Interviewer: The target is a bacterial DUF6129 domain-containing protein.

Target sequence: MITPELLATVAAAARQDPSAAALRQGFGTLHFTECSEDDISPRYRPALDIDTHLLYLISGASGHCLELTNDPAIATGILIAAKADDE

Starting minibinder sequence: DRLLREAARWFIRRLRRTRSPAEMLRVGAELHRRYARRLRRLRRRNAGNPEIRRRYLFLMDLVQAVAIYDPENFTEENFREIQAFVDRAARQQ

Predicted starting complex, target first:
């Protein structure tokens, strides 16, 4: 479950330091991973745009694969995607 | 299109041959390095073509399945589940 308030708090931290490692230190109950927006299927839309990066919601329990989700009620983490260079 | 089929065939073949989570992540990074810019341009230029869109989505589902992981959060169990997914995807081509 990721509320709009929690997402906004993570986004503020990500604007300062968008690395998954730094965010894990500040938000130990959430999963974090990172990639390029080029690696994300267009089936999914970002939950938030922080200028240099896009924040996507991810879900996954212990023993299950991580998956992108548009549903905050089942979200357990955030994927931090660096915006792609159009060149 | 040839680019999408070539990339998907290469990626599936390489992913099926991986023996560890770390090796699978390296194959994902290699696809990104080799193809990402060209695939993005192809997607933009063919936005209204449903056949291109279908093939692009197929490839991106495979790419995303691997790319969502970092070395710290990618387990042997996740690796095996992704390989099973790739095997099913290979049969759909």
């Amino acid at each position: 479950m990721i509320t709009p308030e929690l997402l906004a708090t993570v986004a503020a931290a990500a604007r300062q330091d968008p690395s998954a490692a730094a965010l894990r230190q500040g938000f130990g109950t959430l999963h974090f991973t990172e990639c390029s927006e080029d690696d994300i299927s267009p089936r999914y839309r970002p939950a938030l745009d922080i200028d240099t990066h896009l924040l996507y919601l991810i879900s996954g329990a212990s023993g299950h694969c991580l998956e992108l989700t548009n549903d905050p009620a089942i979200a357990t983490g955030i994927l931090i995607a660096a915006k792609a260079d159009d060149e | 299109d040839r680019l999408l089929r070539e990339a998907a065939r290469w990626f599936i073949r390489r992913l099926r041959r991986t023996r560890s989570p770390a090796e699978m992540l390296r194959v994902g990074a290699e696809l990104h390095r080799r193809y990402a810019r060209r695939l993005r341009r192809l997607r933009r230029r063919n936005a209204g073509n449903p056949e291109i869109r279908r093939r692009y989505l197929f490839l991106m589902d495979l790419v995303q399945a691997v790319a969502i992981y970092d070395p710290e959060n990618f387990t042997e169990e996740n690796f095996r589940e992704i390989q099973a997914f790739v095997d099913r995807a290979a049969r759909q081509q």

All structures and shifts in binding here are computed predictions, with no measurement to confirm them.

In the first round, can I make M60K in the binder without worrying about losing binding?

Designer: Yes, binding is predicted to improve. Met60, on the binder's third helix, rests against the target's Asp39, Ile40, Ser41 and Pro42. Lysine still lies along Ser41 and Pro42, and adds a hydrogen bond to the backbone of the target's Asp38. The binder's His32 also settles against Asp39. A long chain with a positive tip probably suits this acidic loop. M60K joins the running best.

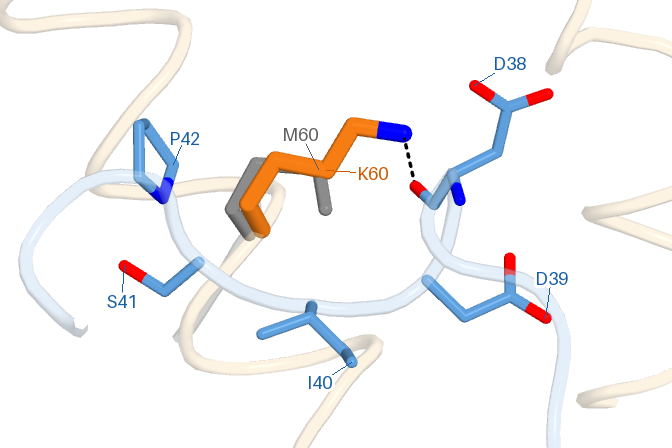
M60K is shown with the old side chain in gray, the new one in orange, and target residues Asp38 through Pro42 in blue. In every panel, a dashed line is a polar contact in that particular model; the text goes by what most predictions agree on, which may be fewer bonds.

Interviewer: Does H32R impair binding to the target?

Designer: Yes, predicted binding is impaired. His32, on the binder's second helix, touches and hydrogen-bonds to the target's Asp39. Arginine makes a salt bridge there and also reaches the target's Ser36 and Asp38. However, the binder's Asp70 loses its hydrogen bond to target Thr33, and its Asn78 leaves target Cys65. Fitting the longer side chain may disturb the rest of the interface. His32 stays.

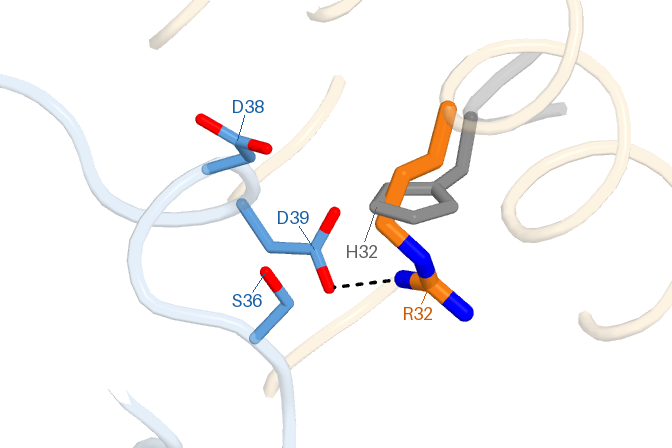
H32R is shown with the target's Ser36, Asp38 and Asp39.

Interviewer: Quick question: does K60T make the binder bind better?

Designer: No, it is expected to bind worse. Threonine touches only the target's Ser41, giving up lysine's contact with Pro42 and its hydrogen bond to the Asp38 backbone. It is probably too short to span this loop, and its branching near the backbone is generally less comfortable in a helix. The running best keeps Lys60.

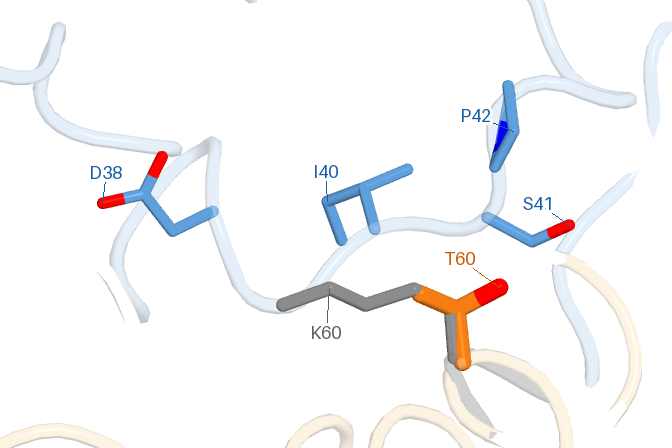
K60T appears beside the target's Asp38, Ile40, Ser41 and Pro42.

Interviewer: Can I order Q64F without risking binding?

Designer: No, predicted binding drops sharply. Gln64, on the binder's third helix, nestles against the target's Ile40, Tyr44 and Leu68 while hydrogen-bonding to the Ser41 backbone. Phenylalanine keeps those hydrophobic neighbors and reaches target Leu79, but the Ser41 bond goes, as does a backbone-to-backbone bond with target Asp39. Extra hydrophobic contact seems a poor substitute for these polar links, and Gln64 stays.

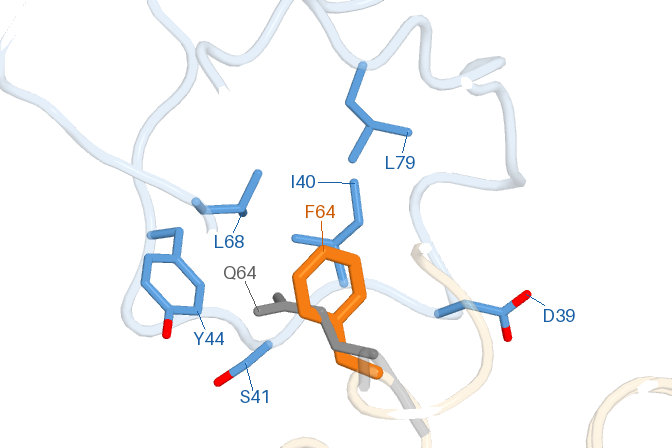
Q64F is shown among the target's Asp39, Ile40, Ser41, Tyr44, Leu68 and Leu79.

Interviewer: Does I82Y impair binding?

Designer: Yes, heavily, according to the prediction. Ile82, on the binder's fourth helix, only grazes the target's Cys65, and tyrosine makes fuller contact with it. But two hydrogen bonds disappear: one from the backbone of binder Ile68 to target Thr33, and one from binder Tyr69 to the backbone of target Leu66. The bulky ring may push that stretch of the binder out of alignment. The change is dropped.

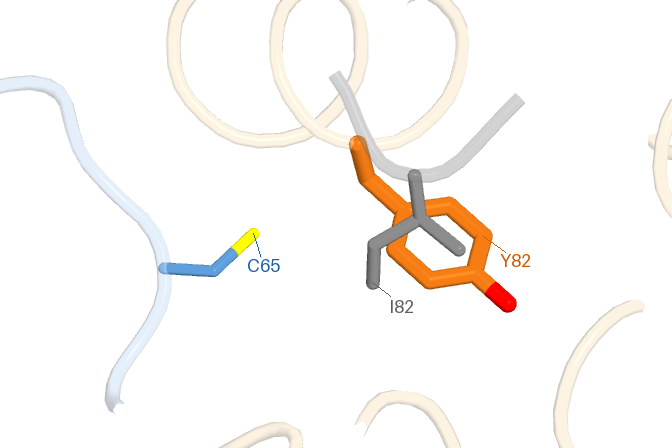
I82Y is shown next to the target's Cys65.

Interviewer: Do Q64M and Y69K together make it bind better?

Designer: No, it is predicted to bind far worse. The pair removes the binder's Gln64 amide and its Tyr69 ring, which sits in a loop, lies against the target's Cys65 and Leu66, and hydrogen-bonds to the Leu66 backbone. The variant has no reliably modelled position on the target, so I can't describe new contacts or divide the blame. Neither change is kept.

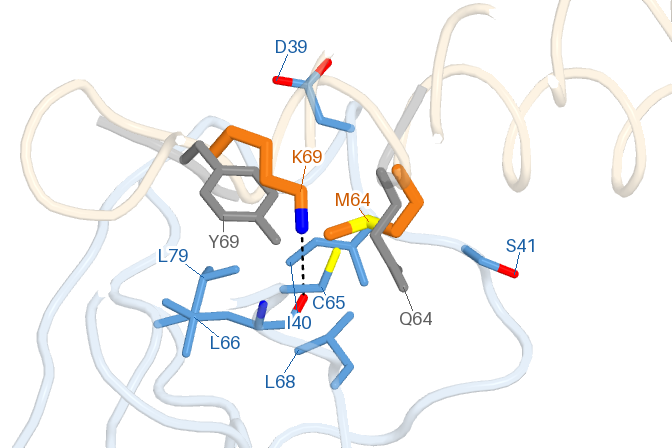
Q64M and Y69K are shown with target residues including Ile40, Ser41, Cys65 and Leu66.

Interviewer: Can I order L31Q with E77R and not worry about losing binding?

Designer: Yes, the prediction is that binding improves. Binder position 31, on the second helix, has no lasting contact with the target as either leucine or glutamine. Glu77, on the fourth helix, has none either, but arginine there reaches the target's Gly63 and hydrogen-bonds to its backbone. Meanwhile, the binder's Asp70 loses contact with target Thr33 but also escapes the like charge of target Glu34. The new loop contact could help, though neither change is tested alone. Both enter the running best.

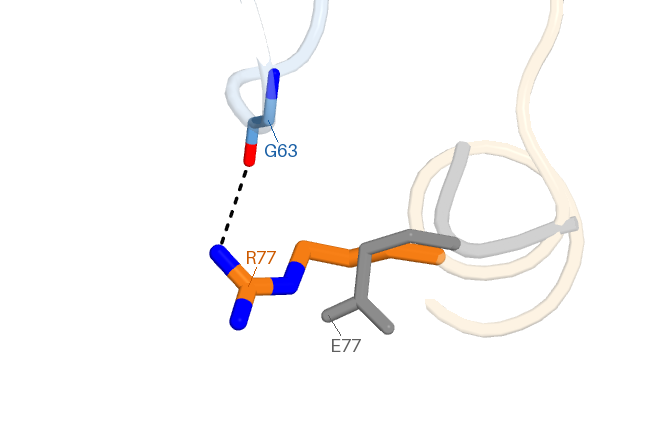
E77R is shown with the target's Gly63.

Interviewer: Does R40H combined with I68T impair binding?

Designer: Yes, predicted binding is severely impaired. Arg40, on the binder's second helix, forms a salt bridge with the target's Asp38, touches Ala84 and hydrogen-bonds to the Asp85 backbone. The binder's Ile68, ending the third helix, leans on target Leu66 and Leu68. Histidine is shorter than arginine and mostly neutral, and threonine is more polar than isoleucine, so either could matter. No trustworthy bound arrangement emerges to show which, and the pair is dropped.

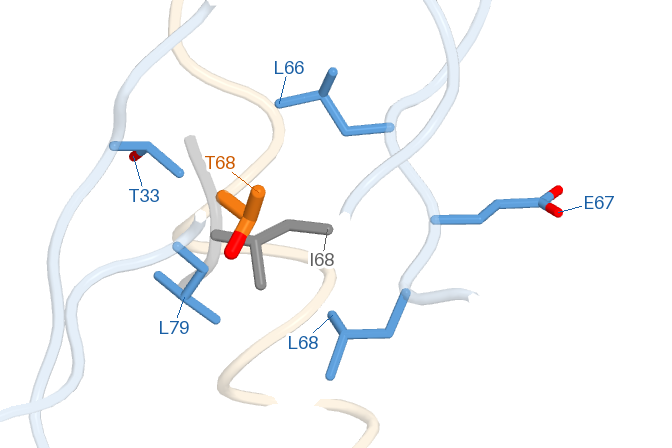
I68T is shown with the variant laid onto the earlier design's pose, near the target's Thr33, Leu66, Glu67, Leu68 and Leu79.

Interviewer: Does Q64W with I68H make it bind better?

Designer: No, computed binding is far weaker. The binder's Gln64 and Ile68 both touch the target's Leu68, and between them cover its Ile40, Tyr44 and Leu66. A large tryptophan and a polar histidine may fit that patch poorly, but the variant's placement is too uncertain to show this, and their effects can't be separated. The running best is unchanged.

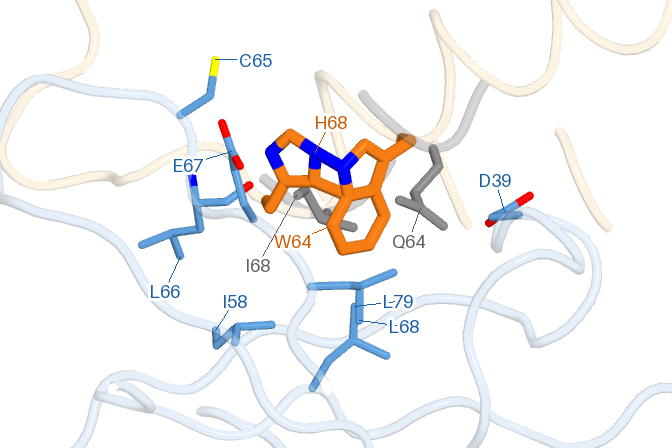
Q64W and I68H are shown with target residues including Asp39, Leu66, Leu68 and Leu79.

Interviewer: Can I make Q83K without losing binding?

Designer: Yes, binding is expected to hold steady. Neither glutamine nor lysine at this spot on the binder's fourth helix keeps in contact with the target. The binder's Glu81 gains a hydrogen bond to the backbone of target Cys65, but with no clear benefit, so Gln83 stays.

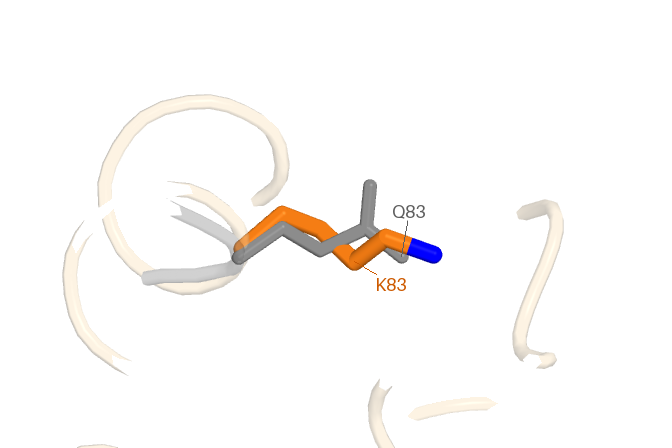
Q83K is shown with no target residue close enough to be drawn.

Interviewer: Do R13E and V63I together impair binding?

Designer: No, predicted binding is left intact. Binder position 13, on the first helix, makes no consistent target contact with either charge. On the third helix, isoleucine at 63 touches the target's Asp39 just as valine does. The binder's Asp70 regains its hydrogen bond to target Thr33, yet the pair offers no overall advantage and isn't carried forward.

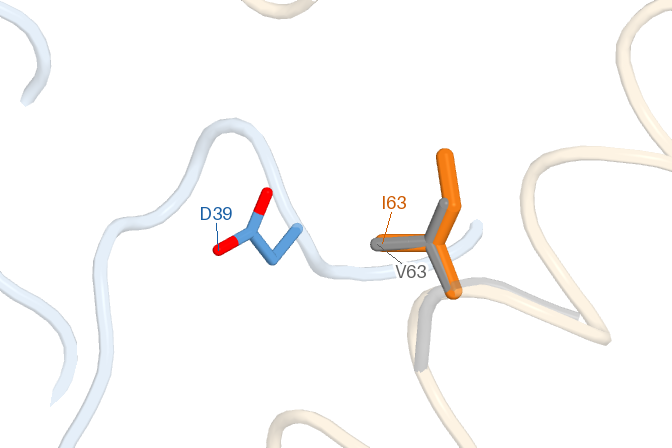
V63I is shown beside the target's Asp39.

Interviewer: Quick question: does F85R make it bind better?

Designer: Yes, predicted binding goes up. Phe85, on the binder's fourth helix, has no stable contact with the target, whereas arginine forms a salt bridge with the target's Glu67. Elsewhere, binder Arg37 comes against target Glu87, while binder Glu72 loses its salt bridge to target Arg24. The new charge pairing plausibly outweighs that loss. F85R joins the running best.

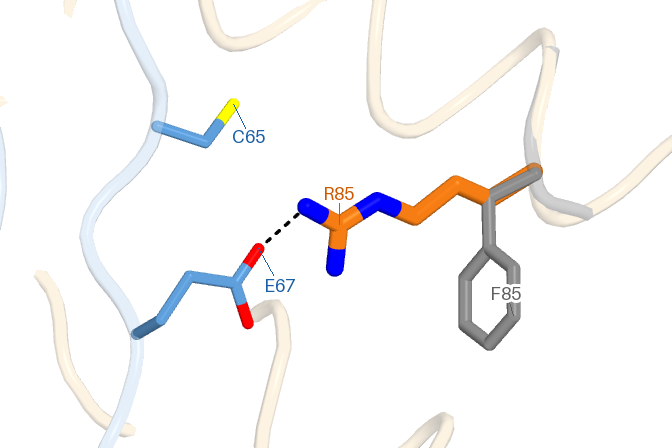
F85R appears with the target's Cys65 and Glu67.

Interviewer: Can I order N78Q without worrying about binding?

Designer: Yes, modelled binding holds steady. Asn78, on the binder's fourth helix, touches the target's Cys65. Glutamine, one carbon longer, keeps that contact, reaches target His64 and hydrogen-bonds to its backbone. The added contacts bring no evident gain, and the structure doesn't say why. Asn78 stays.

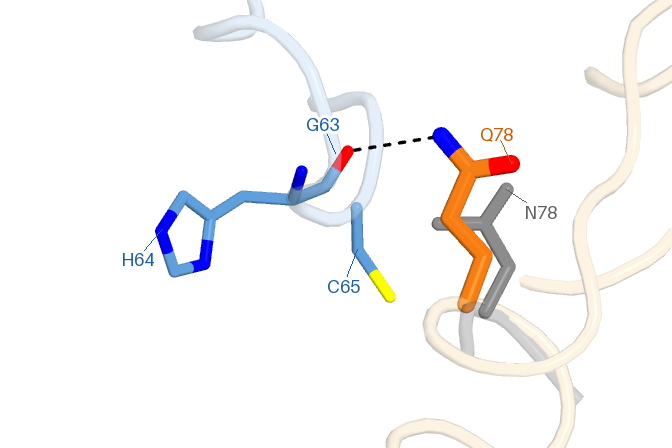
N78Q is shown with the target's Gly63, His64 and Cys65.

Interviewer: Does H32L impair binding?

Designer: Yes, the predicted loss is large. Leucine still touches the target's Asp39 but cannot make histidine's hydrogen bond, which likely leaves a charged group against a greasy side chain. Since arginine also falls short here despite its salt bridge, this binder position seems to need both a polar partner for Asp39 and a compact shape. His32 remains.

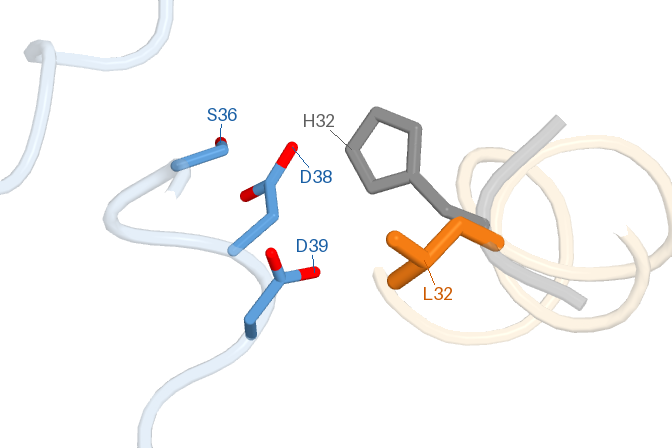
H32L is shown with the target's Ser36, Asp38 and Asp39.

Interviewer: Does L57M make the binder bind better?

Designer: No, predicted binding stays about the same. At this position on the binder's third helix, leucine and methionine both rest on the target's Pro42 and Arg43. Two hydrophobic side chains of similar size apparently do the same job, and the running best keeps Leu57.

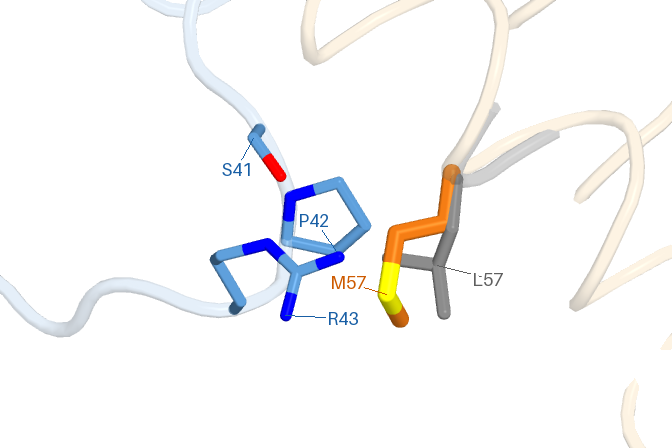
L57M appears beside the target's Ser41, Pro42 and Arg43.

Interviewer: Can I order A67L with R85Y without losing binding?

Designer: No, binding is expected to fall steeply. Ala67, on the binder's third helix, sits against the target's Asp39. Leucine does too, but may crowd it, and the neighboring binder Ile68 loses touch with target Leu68. Tyrosine at 85 gives up the salt bridge to target Glu67 and finds no steady replacement. Either change or both could be responsible, and neither is kept.

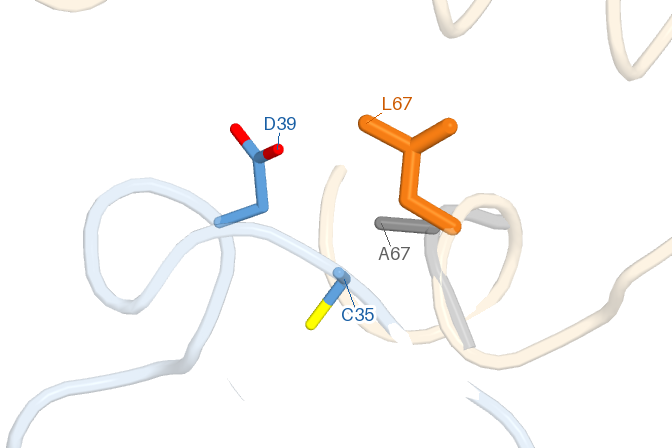
A67L is shown with the target's Cys35 and Asp39.

Interviewer: Does R43K in the binder impair binding?

Designer: No, binding is intact in the prediction. The binder's Arg43, on its second helix, lies against the target's Pro42, and lysine preserves both that contact and the positive charge. With nothing to choose between them, arginine stays.

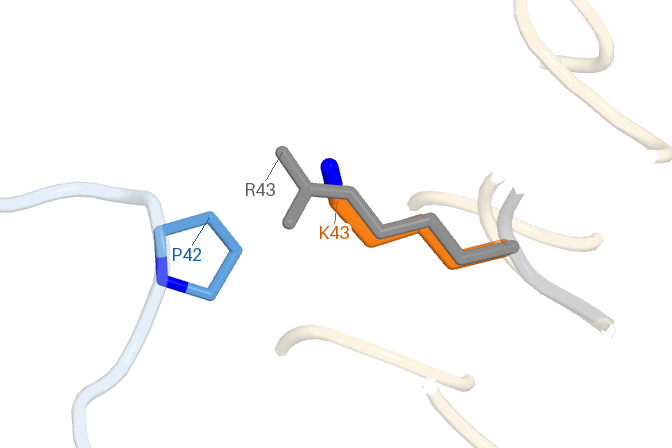
The binder's R43K is shown next to the target's Pro42.

Interviewer: Quick question: does V63W make it bind better?

Designer: No, it is predicted to bind much worse. Like valine, tryptophan touches the target's Asp39, and it even adds a hydrogen bond to it. But the binder's His32 no longer sits snugly against Asp39, and its Gln64 loses the backbone-to-backbone bond with that residue. Isoleucine is tolerated here alongside R13E, so the much larger ring probably wedges its neighbors away. Val63 stays.

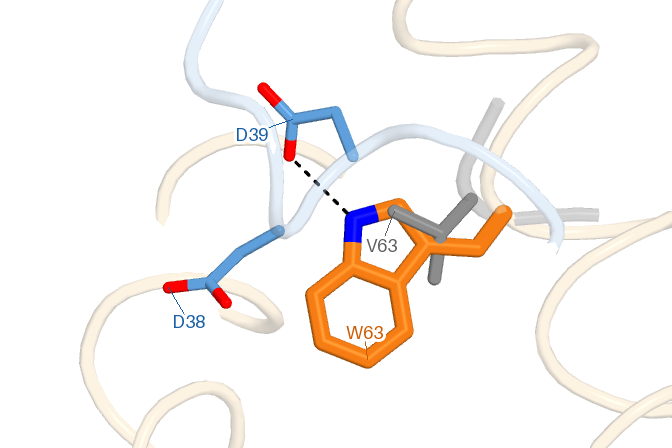
V63W is shown with the target's Asp38 and Asp39.

Interviewer: Which design comes out best overall?

Designer: The one carrying L31Q, M60K, E77R and F85R. It is predicted to bind far better than the starting design, and its interface is modelled with confidence.

Final sequence: DRLLREAARWFIRRLRRTRSPAEMLRVGAEQHRRYARRLRRLRRRNAGNPEIRRRYLFLKDLVQAVAIYDPENFTERNFREIQARVDRAARQQ

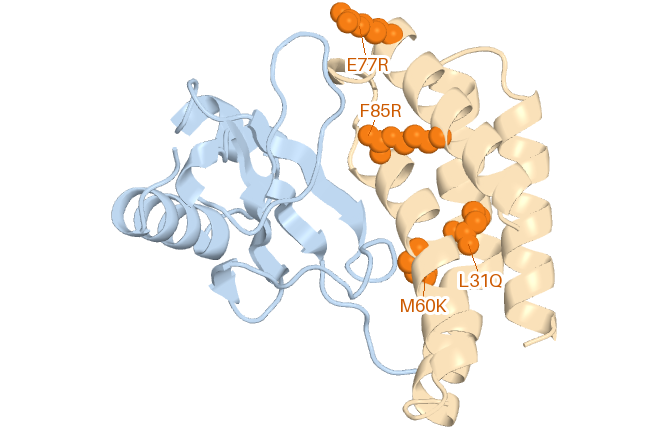
The whole final complex is shown with the target in pale blue, the binder in pale orange, and the side chains that differ from the start as orange spheres.

Interviewer: So what does this target want from a binder?

Designer: The predictions favor a close, largely polar fit around the target's loop from Asp38 to Tyr44. On the binder, that means histidine at 32 to hydrogen-bond with Asp39, lysine at 60 to reach the Asp38 backbone, and glutamine at 64 to bond with the Ser41 backbone amid hydrophobic neighbors. Position 63 suits a modest side chain such as valine, and 57 takes leucine or methionine against Pro42. Alanine is the safer choice at 67, although that evidence comes from a paired change.

They also favor long, positive side chains around that core. The binder's Arg85 pairs with target Glu67, its Arg40 with Asp38 and its Arg44 with Asp86, while its Arg77 reaches the Gly63 backbone. Of these, only Arg85 is tested alone. The binder's hydrophobic Ile68 and aromatic Tyr69 cover the target's Cys65, Leu66 and Leu68, and look worth keeping, again on evidence from paired changes.

The predictions disfavor large rings at binder positions 63, 64 and 82, a short threonine at 60, and either leucine or arginine at 32. Several of those add a contact locally while existing hydrogen bonds disappear, so each change is best judged by what happens across the whole interface.